# Substitutions in a minibinder against a Lentisphaeria hydrolase

A lone aspartate interrupts an otherwise uncharged strand near the N-terminus of the target, a hydrolase from Lentisphaeria. This strand, rich in branched side chains, is the centre of the site addressed by an 86-residue minibinder. Nothing here is measured: all structures and outcomes are computed by a predictive model.

Target sequence: MKNFFKKKNANPITVDIPIRPLTIAIDFDGTCVEHKYPDIGKEMPGASQTLRSLALREHRLILWTCREDFPDNPEAQYLSEAIQWFKEREIPLAGINKVPVEFDFRGEVGGRKPVFDMVIDDTNFGGFPGWPTIHYTLTGMPLI

Starting binder: EEEEEYYPVPIGVTFEGNILTITIRVIEVDDEEVKEATYQFRFEVNLNEEKEFRLELPFPNTTLRVNVYLSDYRLTITIREVEEEE

A model of the two together, with the target as the first chain:
């Protein structure tokens, strides 16, 4: 159970609950799993539980990763391996390095920069708050 | 000894229509004893309106300042303990 107050706790607690489904970019290495590229590292605590919870709330999870598949090298299918990681954990993805046109306000014209409502990435300017914090912030519920 | 033994935790936030419901659970653990209380508060919140509420919790005898702002895509809630109560 996550606690946000202690006796004489000075820091405020903020919760930002989406009131509609969002399109969320999800980084993989360093975010869902520990850095170990090209291998897949150990799952970051709470990652799969949080991602499933967000998907249950109809958020559109877009895998946003530097991983690629190398067609001429069967041993270097690094993007496919990451996709399999999500599949094995029953985490639906709405897109892979791309936002489907129906969720792009620019329509068929589109553009090179995907339209995300939010980005979850260990390199975010403010740092990575951890999956329990992300879960609580986005759902209003502590991670079990 | 040197650790806080109670934990006010928001355990639920729901928003239906223009009514915000906040549920707060406070748990205090002291050795093998667990004390807890649950509080539920309901507020009317309108789009693009910032509102402030003060919530008095008999256990653990504190007052919380809750700021709420509703935008067209998210509900932002900030909770902090009132400093002027000491």

In the starting complex, binder strand 6 pairs with the target strand. Backbone hydrogen bonds join binder Leu75, Ile77 and Ile79 to target Ile17, Val15 and Ile13, respectively, and binder Tyr73 extends the pairing to target Ile19. Between these rungs, binder Arg74 and Thr76 meet the aspartate, target Asp16, while binder Thr78 hydrogen-bonds to target Thr14.

Each step alters the incumbent, the best design so far, and is compared with it. Substitutions are carried forward only when the variant becomes the new incumbent.

## Step 1: I77W and I79W

Two isoleucines in binder strand 6 become tryptophans, and predicted binding is reduced. The original residues pair through their backbones with target Val15 and Ile13, whereas the variant cannot be placed reliably on the target. Bulky indole rings may crowd the paired strands, although the effect cannot be assigned to either substitution alone. The starting design remains the incumbent.

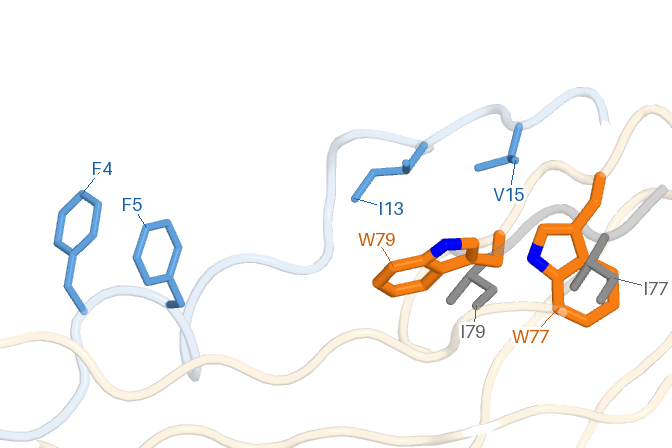
Binder I77W and I79W with target Phe4, Phe5, Ile13 and Val15, with old side chains in gray, new ones in orange and target residues in blue. Only one of the repeated predictions is pictured each time, with dashes for its possible hydrogen bonds; the text counts only contacts that most of the models share.

## Step 2: R80K

R80K, in strand 6, leaves predicted binding essentially unchanged. Lysine rests against target Pro12 as arginine does. Both offer a long aliphatic stem to the proline ring, which suggests that this contact has no need of the guanidinium group. Arg80 is retained.

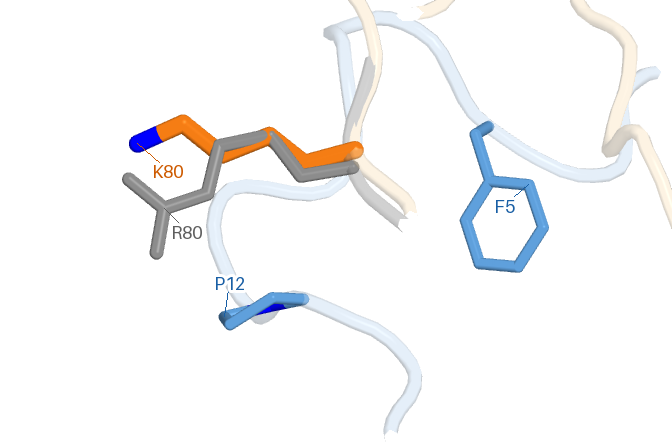
Binder R80K with target Phe5 and Pro12.

## Step 3: I79V

With I79V, also in strand 6, predicted affinity holds level. The backbone hydrogen bond to target Ile13 persists. Valine keeps the β-branched shape that suits a strand, and the extra carbon of isoleucine appears to add little here. The incumbent stands.

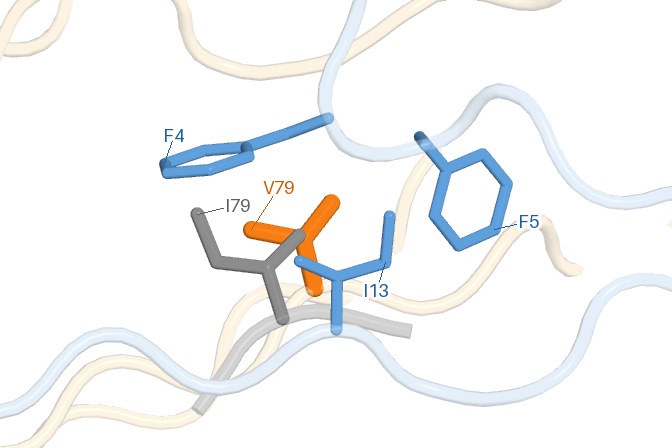
Binder I79V beside target Phe4, Phe5 and Ile13.

## Step 4: I77V

I77V shortens a side chain in the middle of strand 6, and predicted binding is improved. Val77 keeps the backbone hydrogen bond to target Val15, and the new contacts arise elsewhere. Binder Pro10 now lies against target Ile13, while binder Val13 touches target Val15 and forms a backbone hydrogen bond with target Gly140.

A plausible reading is that the smaller side chain, still hydrophobic and β-branched, lets binder strand 1 and the loop before it settle closer to the target. The variant becomes the incumbent.

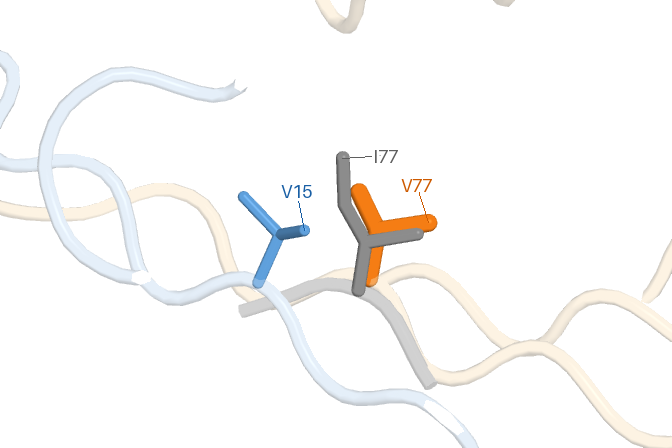
Binder I77V with target Val15.

## Step 5: E3W

Placing tryptophan in the binder's N-terminal loop, E3W, makes no appreciable difference to predicted binding. Glu3 only grazes target Phe5, whereas Trp3 packs against target Phe4. Aromatic rings suit one another, but a contact made from a probably mobile chain end may be worth little. The substitution is not kept.

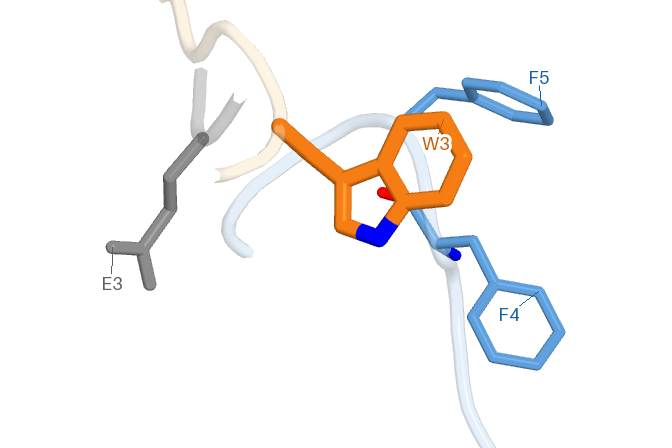
Binder E3W near target Phe4 and Phe5.

## Step 6: L70S

After L70S in strand 5, predicted affinity is about the same. Leucine's contact with target Ile19 is lost with the short, polar serine. Meanwhile, binder Tyr7 and Pro8 gain contacts with target Phe5, and binder Phe15 with target Ile17. These gains may offset the loss. Leu70 stays.

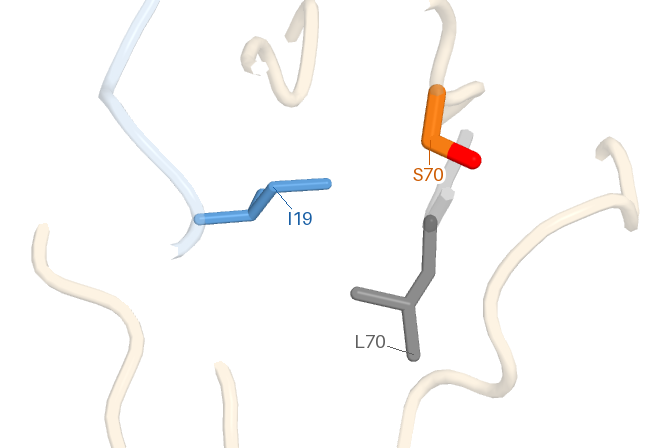
Binder L70S with target Ile19.

## Step 7: E4D

E4D shortens an acidic side chain in the N-terminal loop, with predicted binding unchanged. Neither residue makes a lasting contact with the target, and the charge is conserved. The incumbent keeps Glu4.

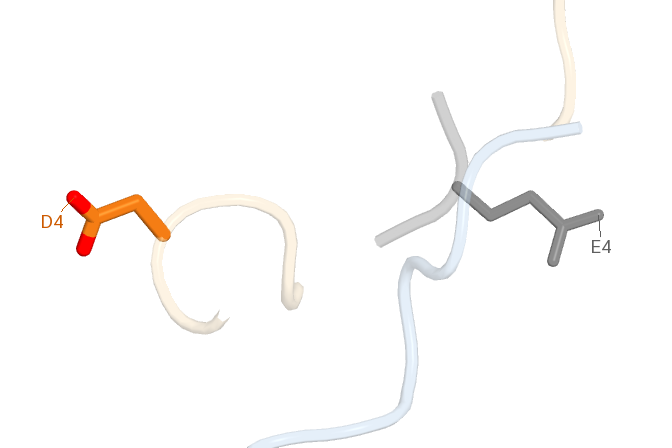
Binder E4D, with the old binder laid onto the new pose and no target residue near enough to draw.

## Step 8: E3M

The E3M variant is, by the model, about as likely to bind as the incumbent. Glutamate's glancing approach to target Phe5 gives way to a methionine with no settled partner. Hydrophobicity alone seems insufficient to anchor this loop position, and Glu3 remains.

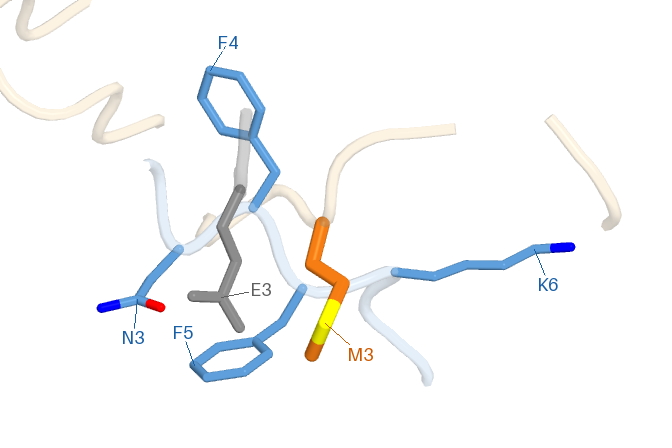
Binder E3M with target Asn3, Phe4, Phe5 and Lys6.

## Step 9: D72I and V77S

D72I, in the loop before strand 6, is combined with V77S, and predicted affinity falls sharply. In the incumbent, Asp72 brushes target Ile19 and Val77 pairs with target Val15. The model finds no dependable arrangement for the variant.

Serine can make the same backbone bond, but it is polar and favors a strand less than valine does, so it may loosen the centre of the pairing. A contribution from D72I cannot be excluded. Both substitutions are discarded.

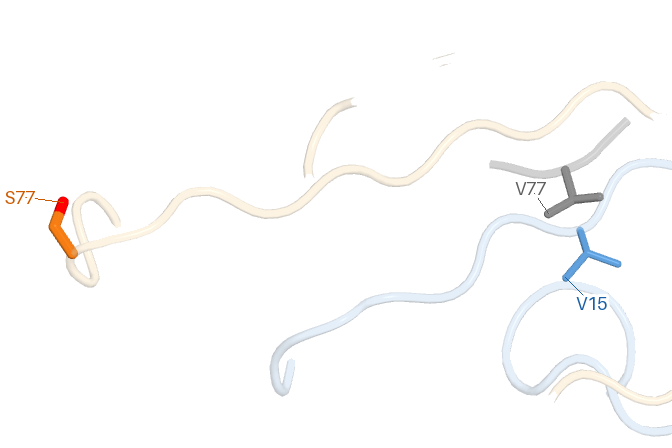
Binder V77S with target Val15, the variant laid onto the earlier design's pose.

## Step 10: R74F

R74F puts an aromatic ring at the start of strand 6, and predicted affinity rises. In the incumbent, Arg74 lies against target Asp16 and forms a salt bridge with it. Phe74 gives up the salt bridge, still touches that aspartate, and also reaches target Pro18, Leu22 and Met118.

These residues form a nonpolar patch beside the charge. Covering it probably returns more than an ion pair that must compete with water, so the nearest charged residue can be a poor guide to the side chain a position needs. R74F joins I77V in the incumbent.

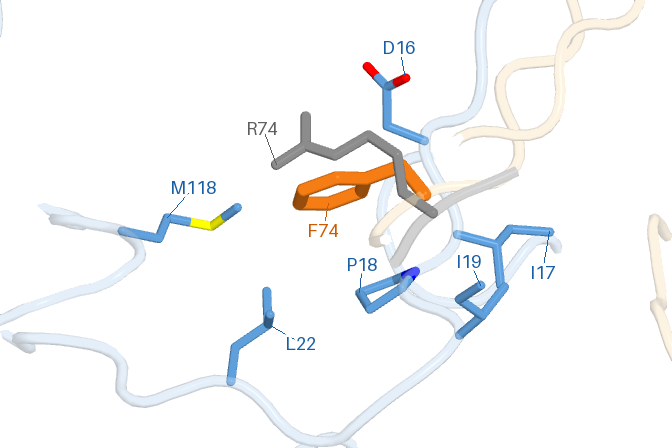
Binder R74F with target Asp16, Ile17, Pro18, Ile19, Leu22 and Met118.

## Step 11: I11M

Predicted binding is unchanged by I11M in strand 1. Methionine, like isoleucine, only skims target Gly140, Met141 and Pro142, so its longer reach yields no closer fit to that loop. A new contact between binder Tyr6 and target Lys6 brings no evident benefit. Ile11 is retained.

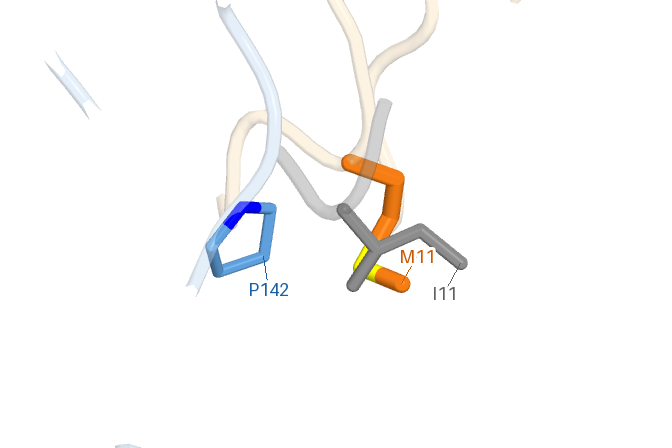
Binder I11M near target Pro142.

## Step 12: V77W

V77W enlarges the central side chain of strand 6, and predicted binding is far weaker. Val77 both hydrogen-bonds to the backbone of target Val15 and packs against that residue; with tryptophan, no reliable complex emerges.

This single substitution shows that tryptophan at position 77 is enough to disrupt the modelled interface. Together with the preference for valine over isoleucine, it suggests a tightly limited space. Val77 stays.

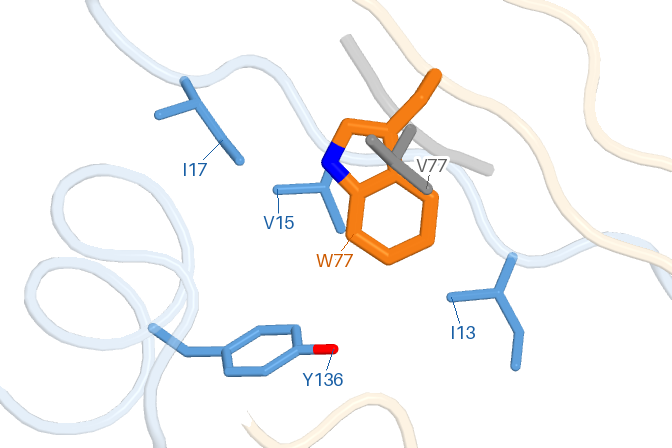
Binder V77W with target Ile13, Val15, Ile17 and Tyr136.

## Step 13: I79V

I79V, now made alongside Val77 and Phe74, again leaves predicted affinity level. The backbone bond to target Ile13 survives. Binder Pro60 gains a contact with target Phe4 and binder Thr78 with target Pro12, while binder Pro10 loses target Ile13. The shortening that helps at position 77 thus seems only to redistribute contacts here, and it is not adopted.

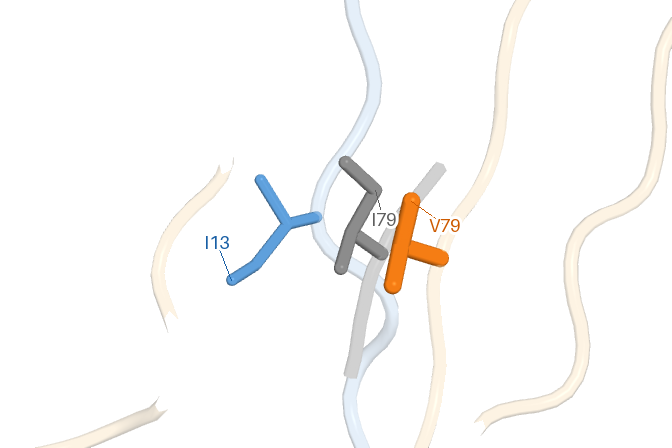
Binder I79V with target Ile13.

## Step 14: E84P

Proline enters the C-terminal loop through E84P, with no clear effect on predicted binding. Neither residue engages the target consistently, so the lost charge and stiffer backbone probably fall outside the interface. Glu84 is kept.

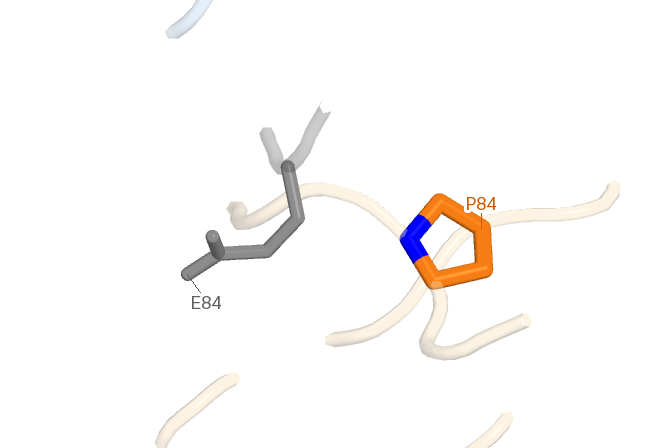
Binder E84P, with the old binder superposed on the new pose and no target residue within drawing distance.

## Step 15: V9P and Y73D

Two loop substitutions, V9P and Y73D, are made together, and predicted binding is stronger. Val9 has no persistent target contact in the incumbent, whereas Pro9 rests on Tyr136 in a target helix. Asp73 preserves tyrosine's backbone bond to target Ile19 and adds a salt bridge to target Arg20.

The binder also shifts on the target. Its Tyr6, Pro8 and Ile11 gain contacts with target Pro132, Pro142 and Phe4, respectively, and its Pro10 leaves target Ile13. Proline may stiffen the loop while presenting its ring to the tyrosine, and aspartate complements the arginine's charge, but their contributions cannot be separated. Both pass into the new incumbent.

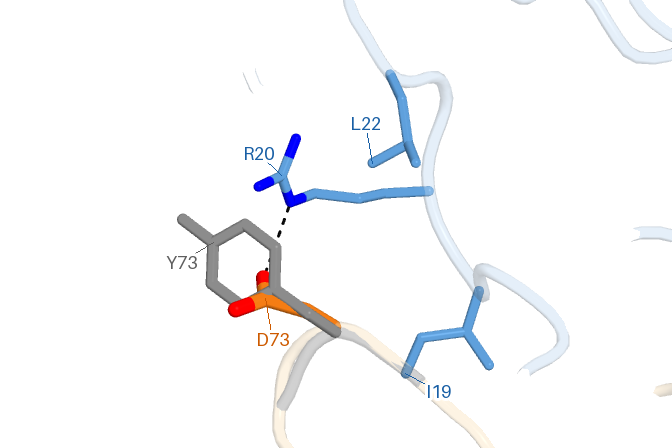
Binder Y73D with target Ile19, Arg20 and Leu22.

## Step 16: E2D

E2D, near the binder's N-terminus, neither raises nor lowers predicted affinity appreciably. Both acidic residues lack a regular partner on the target, consistent with side-chain length mattering little here. The incumbent stands.

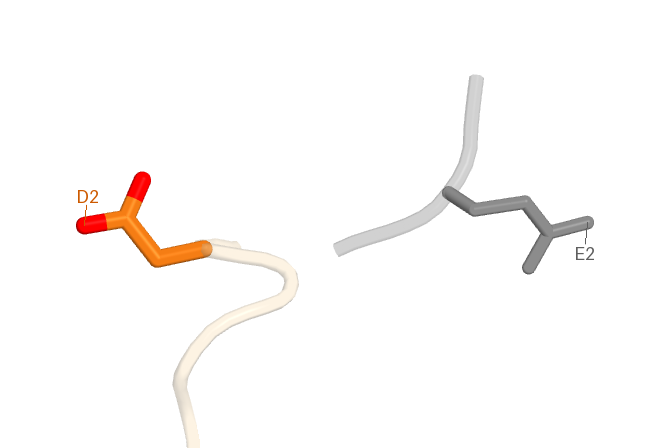
Binder E2D, with the old binder laid onto the new pose and no target residue close enough to show.

## Step 17: Y7F

Removing a hydroxyl from the N-terminal loop by Y7F leaves predicted binding much as it is. Tyr7 makes marginal contact with target Asn9, and Phe7 has no stable contact. Binder Pro9 picks up target Ile13, without a discernible advantage. The hydroxyl appears dispensable, but the substitution is not carried forward.

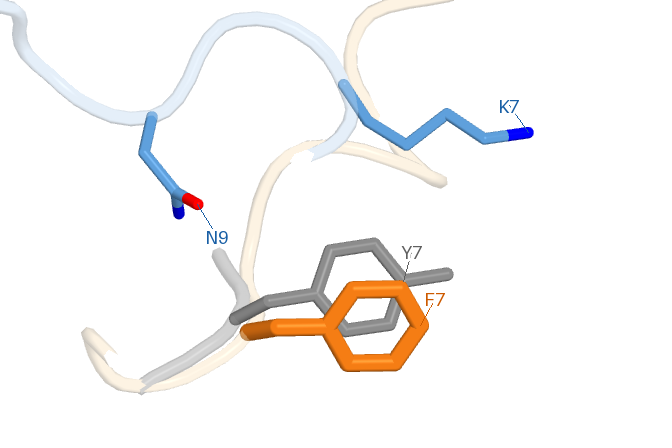
Binder Y7F near target Lys7 and Asn9.

## Step 18: E2N and T76I

E2N in the N-terminal loop accompanies T76I in strand 6, and the variant is less likely to bind, by the model. Position 2 has no sustained target contact before or after. Thr76 hydrogen-bonds to target Asp16, whereas Ile76 merely lies against it. New packing of binder Leu64 on target Phe5, and of binder Asp73 on target Arg20, does not rescue the design.

The likelier cause is the exchange of a hydrogen-bond donor for a hydrocarbon beside a carboxylate, although T76I is not tested alone. Neither substitution is kept.

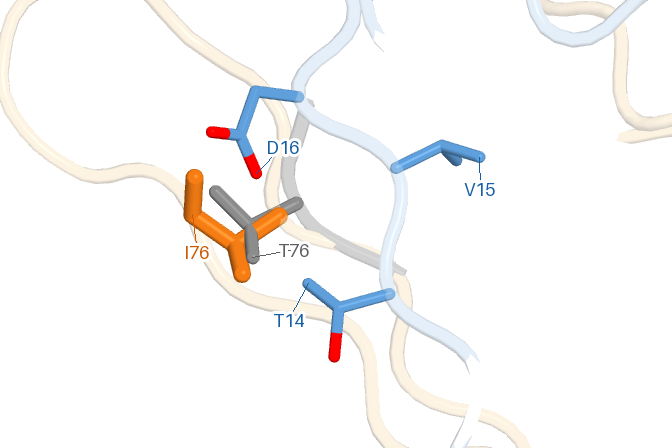
Binder T76I with target Thr14, Val15 and Asp16.

## Step 19: E28D

With E28D in strand 2, predicted binding is unchanged. Neither side chain holds a contact with the target, and the shorter acid appears to be tolerated in the strand. Glu28 remains.

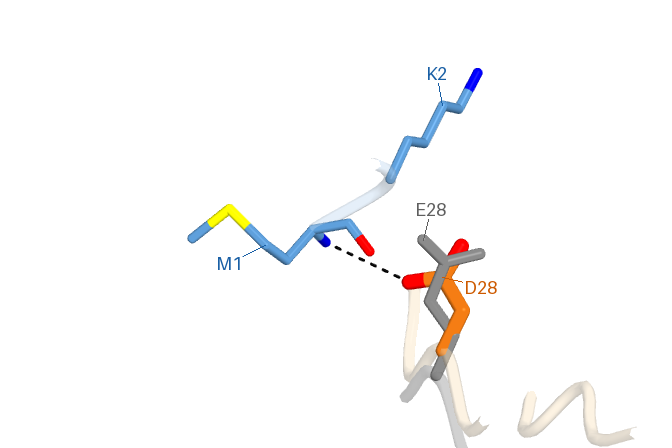
Binder E28D with target Met1 and Lys2.

## The design with V9P, Y73D, R74F and I77V

The best design overall is the incumbent established at step 15. Its predicted binding is far stronger than that of the starting design, and the model places its interface with confidence.

Final binder: EEEEEYYPPPIGVTFEGNILTITIRVIEVDDEEVKEATYQFRFEVNLNEEKEFRLELPFPNTTLRVNVYLSDDFLTVTIREVEEEE

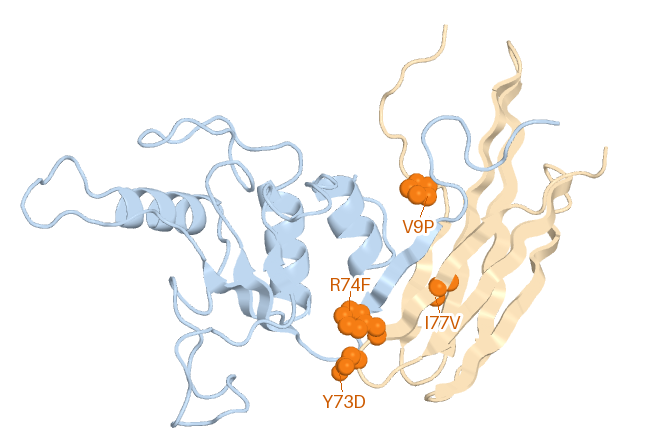
The whole final complex, with the target in pale blue, the binder in pale orange and side chains that differ from the start as orange spheres.

## What this target wants from a binder

The predictions favor a strand that pairs with the target from Ile13 to Ile19, through the backbones of binder positions 73, 75, 77 and 79. Position 77 does best with a small, branched, hydrophobic side chain, valine, while position 79 accepts valine or isoleucine.

Around target Asp16, the favored arrangement is a phenylalanine at binder position 74, covering target Pro18, Leu22 and Met118, and a hydrogen-bonding threonine at binder position 76. An aspartate at binder position 73, facing target Arg20, and a proline at binder position 9, against target Tyr136, are favored as a pair.

Beyond the paired strands, binder Ile11 and Val13 supply nonpolar packing and hydrogen-bond through their backbones to target Tyr136 and Gly140. Target Phe4 nestles among largely hydrophobic binder residues, including Ile24, Val26, Leu57 and Leu64, although no step tests these.

The predictions argue most clearly against bulk at binder position 77. On weaker evidence from paired substitutions, they also disfavor serine there and isoleucine at position 76. Single substitutions near the binder's chain ends offer no predicted gain.